Biochemist: The surface this binder covers has a loop rich in aromatic and acidic residues, a neighbouring helix, and a largely nonpolar helix near the C terminus. It belongs to a ketosteroid isomerase-like protein from Pseudonocardiaceae.

The target sequence is: MTTTDTTPAARIIAALDALDVDRELIADGATAWHNFDDLDMALVDTFESVRTIRTKVPDFRFTDVRTTAPGDDGISVARYTFRGTLPDGGEVAAHACLVVHSDGGKVTRIEEYLDTAQLAPILALLA

The starting minibinder, 64 residues long, is: LKPASIRDKIAFRALLGLAKRAKTREEALGLRRAVESKGLTEKFPSETISRYFDEALERIRRAQ

In silico complex, binder last:
């Protein structure tokens, strides 16, 4: 039985939240994709997205994290809520789901689906 | 294409995400102007930019 602390999905969320680019976890050339932009990018660049968000929303964080163990195909899921306080004092709660691809104990790709209406205030700060 | 910095990539992705949610022509055109004013048209494929903004404008037109 695999605990949530040892699964690829749990570990990649923890790494992102800590801004810890864990090279033992993240495969060389790993990719990321988000439903709102439909673009492939380097997975490691998503850490810079979190860092950039925190320059404007210092308490930005992943909350309510729930994960699955990977199946035989190496696919696992994380579900979570982004939270933070906007510069104007407004609170953000944006629900998200991450499909995590792993191989040989390393994450090779992440695909994030999120509610763009809930995320829009964050997107506006990044623009 | 000119090289895009990590900040350029973040801003580009954010502007595309906002375009998917634009509810008025003014909003969509304002977002497109932001892509242009940040110099992103020289750094990202024109067909990607056109796809997102033409789709947004068409969606808005149909909703009127």
């Amino acid at each position: 039985m695999t605990t949530t602390d040892t699964t690829p999905a749990a570990r990649i969320i923890a790494a992102l939240d800590a801004l810890d680019v864990d090279r033992e976890l993240i495969a060389d050339g790993a990719t990321a994709w988000h439903n709102f932009d439909d673009l492939d990018m380097a997975l490691v660049d998503t850490f810079e997205s979190v860092r950039t968000i925190r320059t404007k929303v210092p308490d930005f964080r992943f909350t309510d994290v729930r994960t699955t163990a990977p199946g035989d195909d190496g696919i696992s899921v994380a579900r979570y809520t982004f939270r933070g306080t906007l510069p104007d004092g407004g609170e953000v709660a944006a629900h998200a789901c991450l499909v995590v691809h792993s191989d040989g104990g390393k994450v090779t790709r992440i695909e994030e689906y999120l509610d763009t209406a809930q995320l829009a205030p964050i997107l506006a700060l990044l623009a | 294409l000119k090289p895009a910095s990590i900040r350029d990539k973040i801003a580009f992705r954010a502007l595309l995400g906002l375009a998917k949610r634009a509810k008025t022509r003014e909003e969509a055109l304002g977002l497109r102007r932001a892509v242009e004013s940040k110099g992103l048209t020289e750094k990202f494929p024109s067909e990607t930019i056109s796809r997102y903004f033409d789709e947004a404008l068409e969606r808005i037109r149909r909703a009127q």

What are the comparisons based on?

Structural biologist: Structures and binding changes alike are computed from modelled interfaces, and none is measured. Each design makes a substitution in the incumbent, the best design so far, and is compared with it.

Biochemist: L18, in the binder's first helix, rests against target A120 and L123. Does L18G weaken the interaction?

Structural biologist: Yes, it is predicted to weaken it greatly, and the starting design stays. The variant has no reliable placement on the target. Glycine removes the nonpolar side chain and also favors a helix less, and either could be responsible.

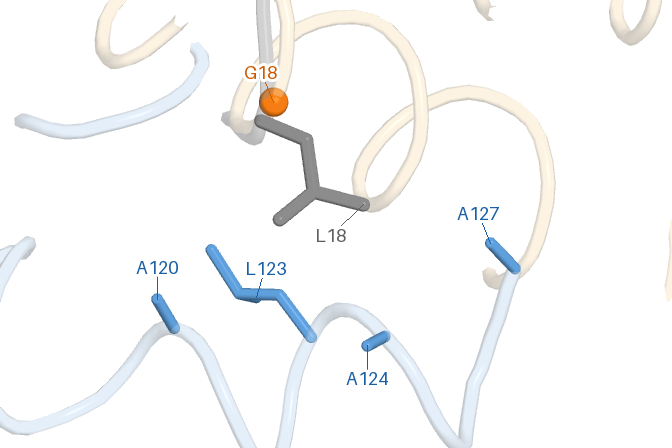
L18G laid onto the earlier design's pose, with the old side chain in gray, the new residue in orange, and target A120, L123, A124 and A127 in blue. Dashes in these pictures mark polar contacts in a single prediction; the text follows the consensus of the predictions, so the two can differ.

Biochemist: Binder A14 sits against target L123, L126 and A127. Does A14S reduce binding?

Structural biologist: Yes, predicted binding falls sharply, and no dependable pose emerges. Serine adds a little size and a hydroxyl, which probably suits these close, nonpolar surroundings poorly.

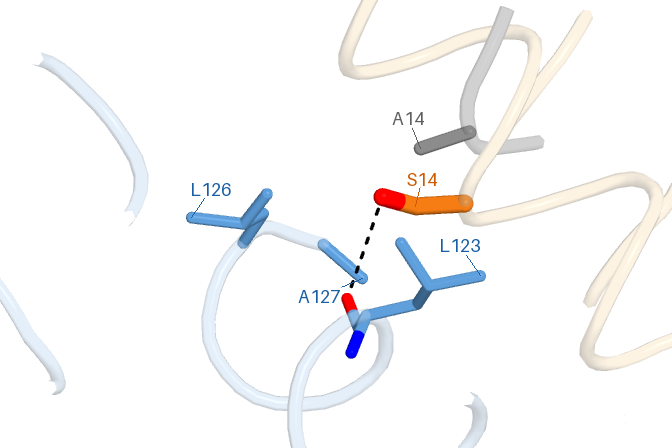
A14S with target L123, L126 and A127.

Biochemist: Is A14I, facing those same target residues, harmful or helpful to the complex?

Structural biologist: Very harmful in the prediction, again without a trustworthy pose. Isoleucine is nonpolar, so polarity alone cannot explain both results. There may be room for little beyond alanine's methyl group.

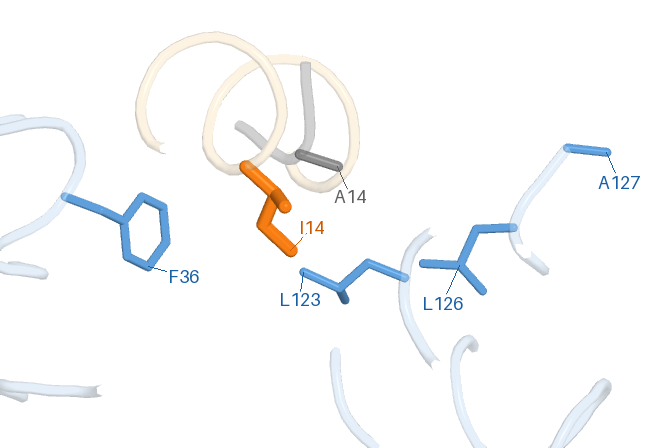
A14I with target F36, L123, L126 and A127.

Biochemist: A34, in the binder's second helix, has no consistent contact with the target. Does A34K weaken the interaction?

Structural biologist: No, the modelled interaction tightens, and this design becomes the incumbent. The lysine only grazes target A127, so the contacts do not explain the gain.

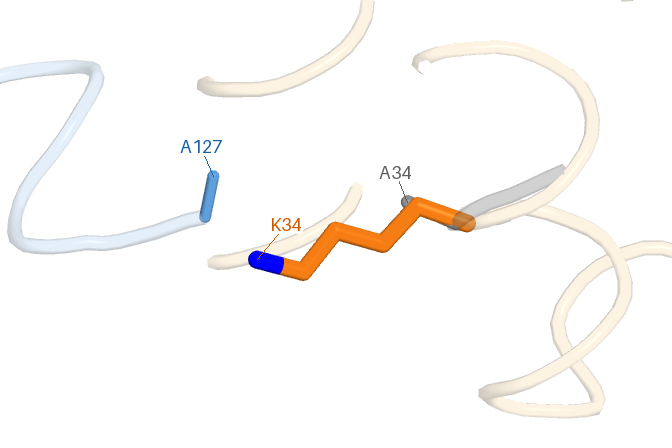
A34K with target A127.

Biochemist: Y52, in the binder's third helix, leans on target D37 and hydrogen-bonds to its backbone. Does Y52H reduce binding?

Structural biologist: No, it increases predicted binding substantially and is carried forward with A34K. Histidine keeps the backbone hydrogen bond without the packing, while binder L16 gains contact with target L39. The smaller ring may let the binder settle more comfortably against the loop.

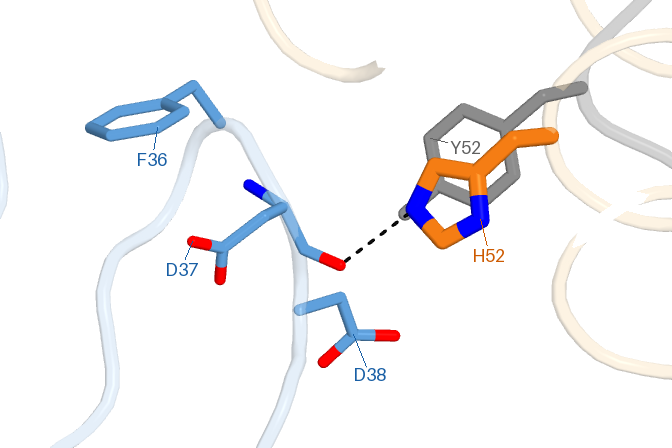
Y52H with target F36, D37 and D38.

Biochemist: Binder A14 still nestles among target L123, L126 and A127. Is A14L harmful or helpful?

Structural biologist: Harmful, by a wide computed margin, and the binder cannot be placed with confidence. Leucine is nonpolar and forms helices readily, which strengthens the inference that space is the constraint here.

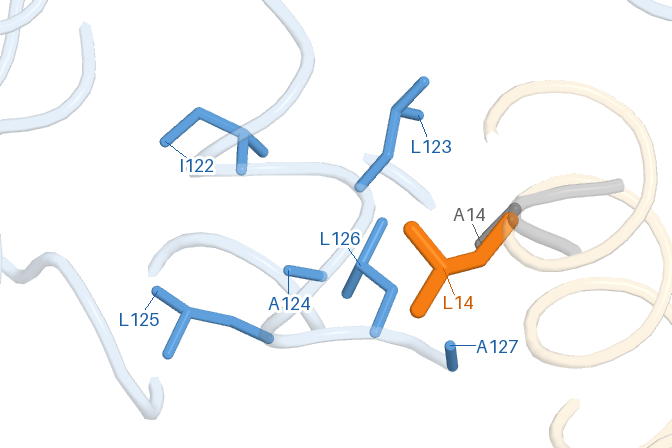
A14L laid onto the earlier design's pose, with target residues I122 through A127.

Biochemist: Binder R21 lies against target T116 and A117. Does R21V weaken the interaction?

Structural biologist: No, the predicted interaction tightens markedly, so the incumbent now carries R21V/A34K/Y52H. Valine touches the same target residues. A compact nonpolar side chain plausibly covers this small, uncharged patch without the cost of restraining a long, charged arginine.

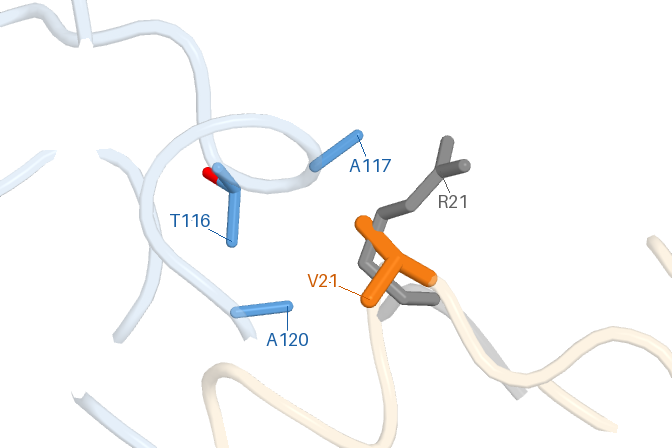
R21V with target T116, A117 and A120.

Biochemist: Binder A11 just brushes target L126 and A127. Does A11V reduce binding?

Structural biologist: No, predicted binding holds, and the incumbent keeps alanine. Valine makes fuller contact with target A127, but extra packing at this edge seems to be worth little.

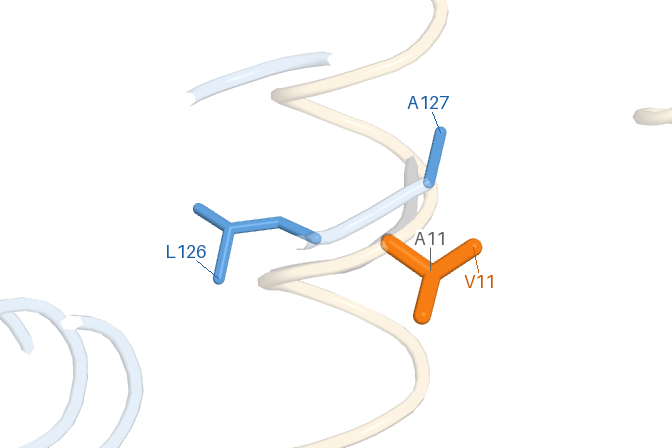
A11V with target L126 and A127.

Biochemist: K38, in the binder's second helix, scarcely reaches target A127. Is K38M harmful or helpful?

Structural biologist: Neither; it is computed to be roughly neutral and is not kept. Methionine makes no lasting contact with the target, which suggests that the lysine's light touch contributes little.

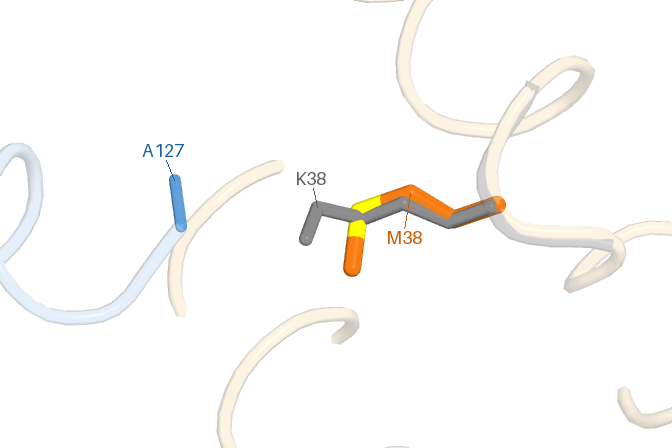
K38M with target A127.

Biochemist: In the incumbent, binder L18 covers target A120, L123 and A124. Does L18Y weaken the interaction?

Structural biologist: Yes, the modelled interaction is much weaker, so leucine stays. Tyrosine still meets target A120 and A124 but loses L123. Taken with the glycine result, this suggests a site suited to a medium-sized aliphatic side chain.

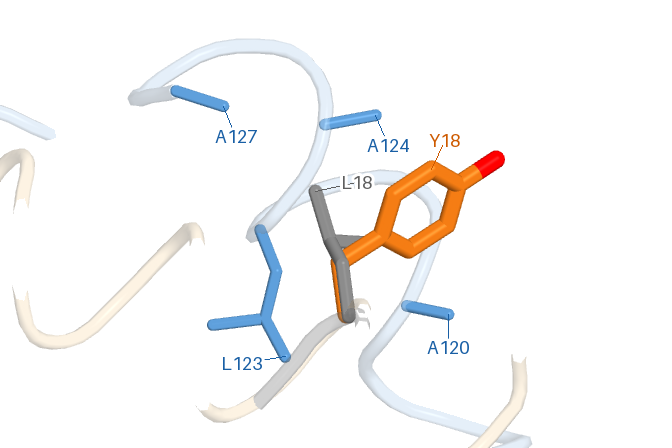
L18Y with target A120, L123, A124 and A127.

Biochemist: Binder K20 lies alongside target F36. Does K20N reduce binding?

Structural biologist: No, binding is expected to hold, and the incumbent is unchanged. Asparagine also rests on target F36, so this contact apparently needs neither lysine's length nor its charge.

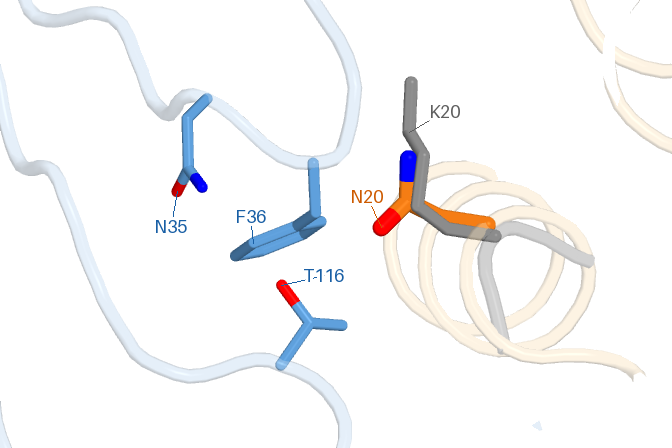
K20N with target N35, F36 and T116.

Biochemist: Back at binder K38, with its glancing contact to target A127, is K38L harmful or helpful?

Structural biologist: Neither; the prediction is about level, and lysine remains. Like methionine, leucine finds no stable contact, so its nonpolar surface probably has nothing on the target to cover.

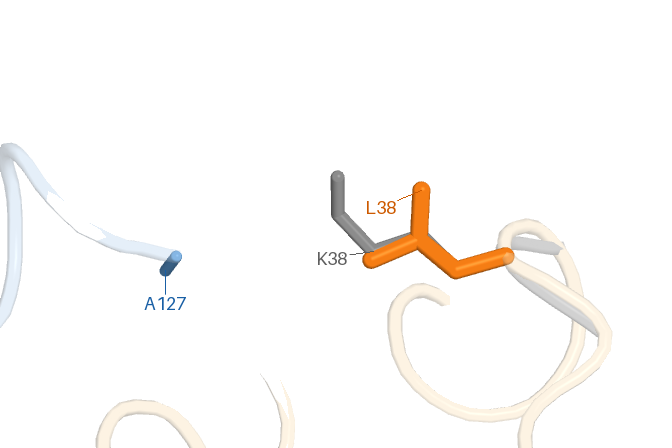
K38L with target A127.

Biochemist: Binder L16 presses against D37 and L39 in the target's loop. Does L16Y weaken the interaction?

Structural biologist: Yes, it weakens the predicted interaction severely and is set aside. Tyrosine keeps target D37 but loses L39. The salt bridges from binder K9 to target D45 and from binder R51 to target D38 disappear, as does the packing of binder R13 against target H34. Binder K20 does gain a hydrogen bond to the backbone of target N35. Changes this widespread suggest that the bulky ring shifts the binder's seating.

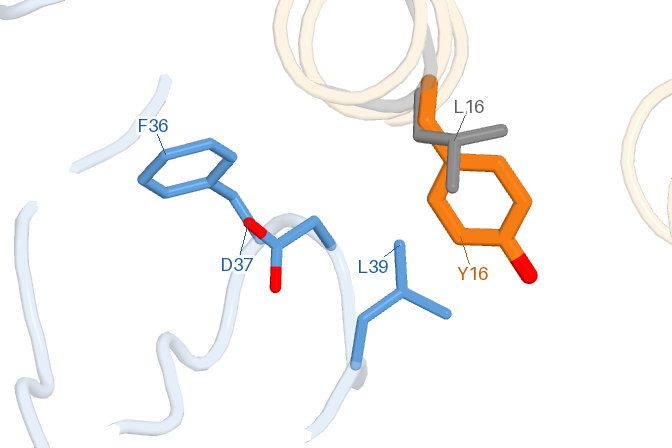
L16Y with target F36, D37 and L39.

Biochemist: Does K38Q, at the binder position that skims target A127, reduce binding?

Structural biologist: No, computed binding holds, and the incumbent stands. Glutamine touches target A127 just as lightly. Charged, neutral polar and nonpolar residues all fare alike here, as one would expect at the periphery.

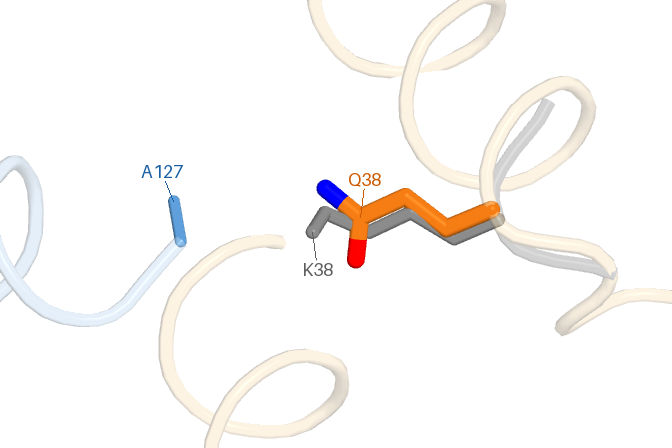
K38Q with target A127.

Biochemist: Binder L15 rests on target A127. Is L15F harmful or helpful?

Structural biologist: Neither; it is roughly neutral in the model and is not adopted. Phenylalanine keeps that contact, and binder A11 now settles against target A127 too. There seems to be room for a ring, but no reward for it.

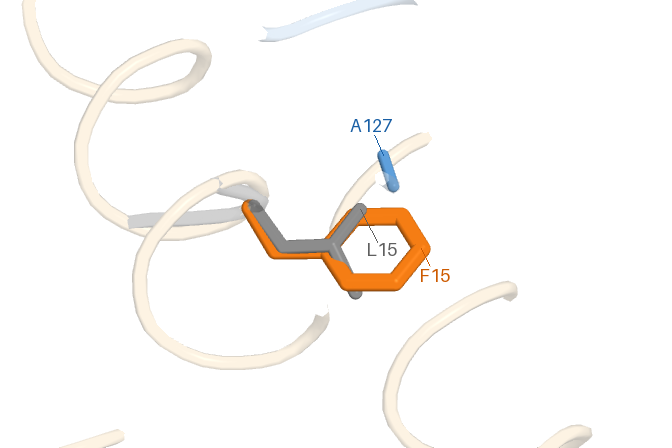
L15F with target A127.

Biochemist: R51, in the binder's third helix, forms a salt bridge with target D38. Does R51K weaken the interaction?

Structural biologist: No, the predicted interaction is essentially unaffected, and arginine stays. Lysine forms the same bridge, so either positive group appears to serve. Because both keep the charge, this does not tell us how much the bridge is worth.

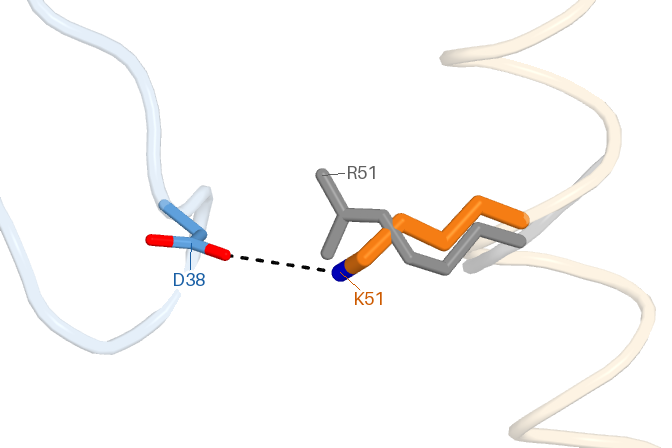
R51K with target D38.

Biochemist: Binder R13 hydrogen-bonds to target H34 and S49, forms a salt bridge with D37, and lies against H34, F36, D37 and M41. Does R13L reduce binding?

Structural biologist: Yes, it reduces predicted binding drastically, and the incumbent is retained. Leucine touches only target D37 and M41, with no hydrogen bonds or salt bridge. This site probably depends on arginine's reach and its charged guanidinium group, which can engage several polar partners at once.

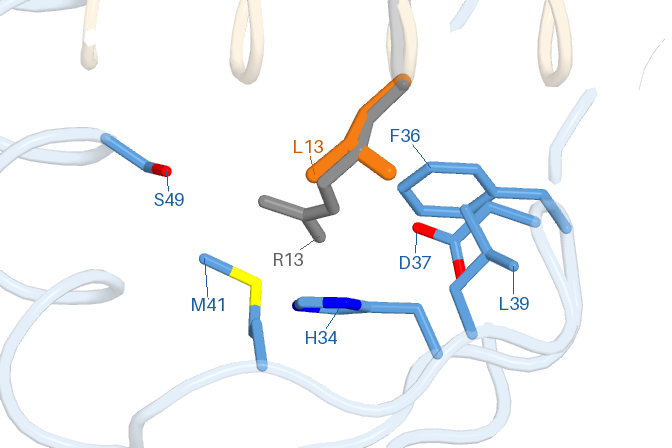
R13L with target H34, F36, D37, L39, M41 and S49.

Biochemist: Binder A11 has only faint contact with target L126 and A127. Is A11E harmful or helpful?

Structural biologist: Neither; the computed result is much the same, so alanine remains. Glutamate merely grazes target L126, and its charge can presumably stay in the solvent.

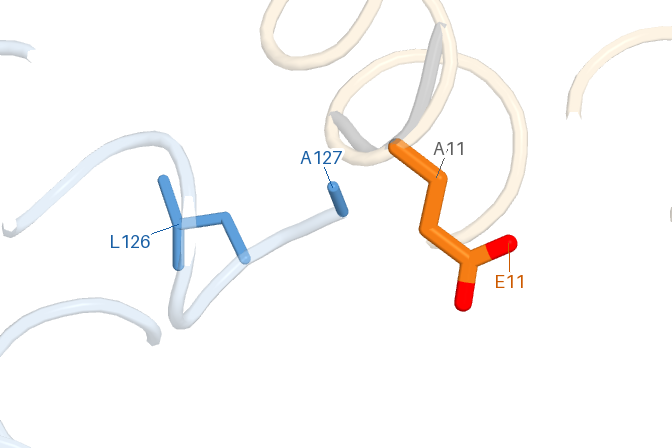
A11E with target L126 and A127.

Biochemist: Binder G17 lightly touches target F36, T116 and L123. Does G17Y weaken the interaction?

Structural biologist: Yes, the prediction is far weaker, and glycine stays. Tyrosine contacts target F36, L114, T116, L119, A120 and L123, and hydrogen-bonds to the backbones of D115 and T116. Binder H52 also gains packing against target D37. However, binder R13 loses its packing against target D37, and binder L18 loses target L123. The ring may wedge the helix out of its preferred position, so a longer set of contacts need not mean a better fit.

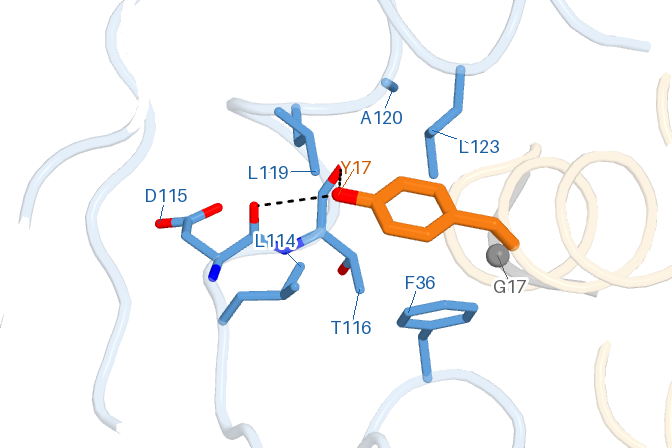
G17Y with target F36, L114, D115, T116, L119, A120 and L123.

Biochemist: Which design ranks highest overall?

Structural biologist: The one carrying R21V/A34K/Y52H. It is predicted to bind far better than the start, and its interface is modelled with confidence.

Its sequence is: LKPASIRDKIAFRALLGLAKVAKTREEALGLRRKVESKGLTEKFPSETISRHFDEALERIRRAQ

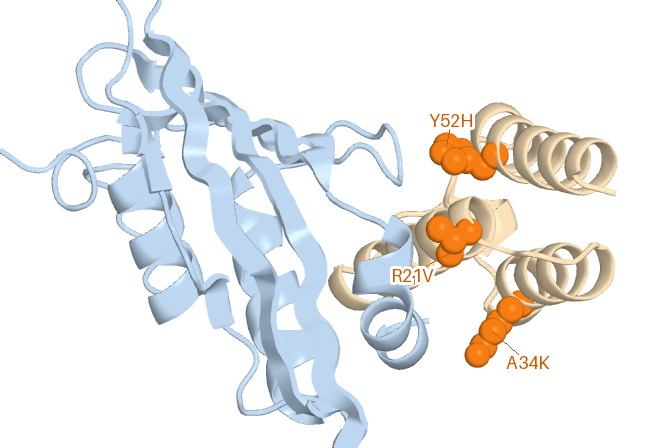
The whole final complex, with the target in pale blue, the binder in pale orange, and the R21V/A34K/Y52H side chains as orange spheres.

Biochemist: What does this target want from a binder?

Structural biologist: The predictions favor an interface carried mainly by the binder's first helix. They favor arginine at binder position 13 to engage target H34, D37 and S49, leucine at 16 against the target's loop, and leucine at 18 against its C-terminal helix. Among these, small residues do best: alanine at 14 and glycine at 17. At 21, valine is preferred to arginine over target T116 and A117. Binder I6, I10 and F12 add packing and K9 pairs with target D45, though no substitution tests them.

On the binder's third helix, the predictions favor histidine at 52 for the hydrogen bond to the backbone of target D37, and accept arginine or lysine at 51 opposite target D38. Lysine at binder position 34 helps for reasons that remain unclear.

Biochemist: And what should a design avoid?

Structural biologist: The predictions penalize enlarging binder A14, putting tyrosine at 16, 17 or 18, stripping the side chain from 18, and trading the polar network of R13 for leucine. Binder positions 11, 15, 20 and 38 tolerate the substitutions tried but gain nothing from them. Overall, the predictions favor side chains sized to fit the central site, with its polar contacts intact.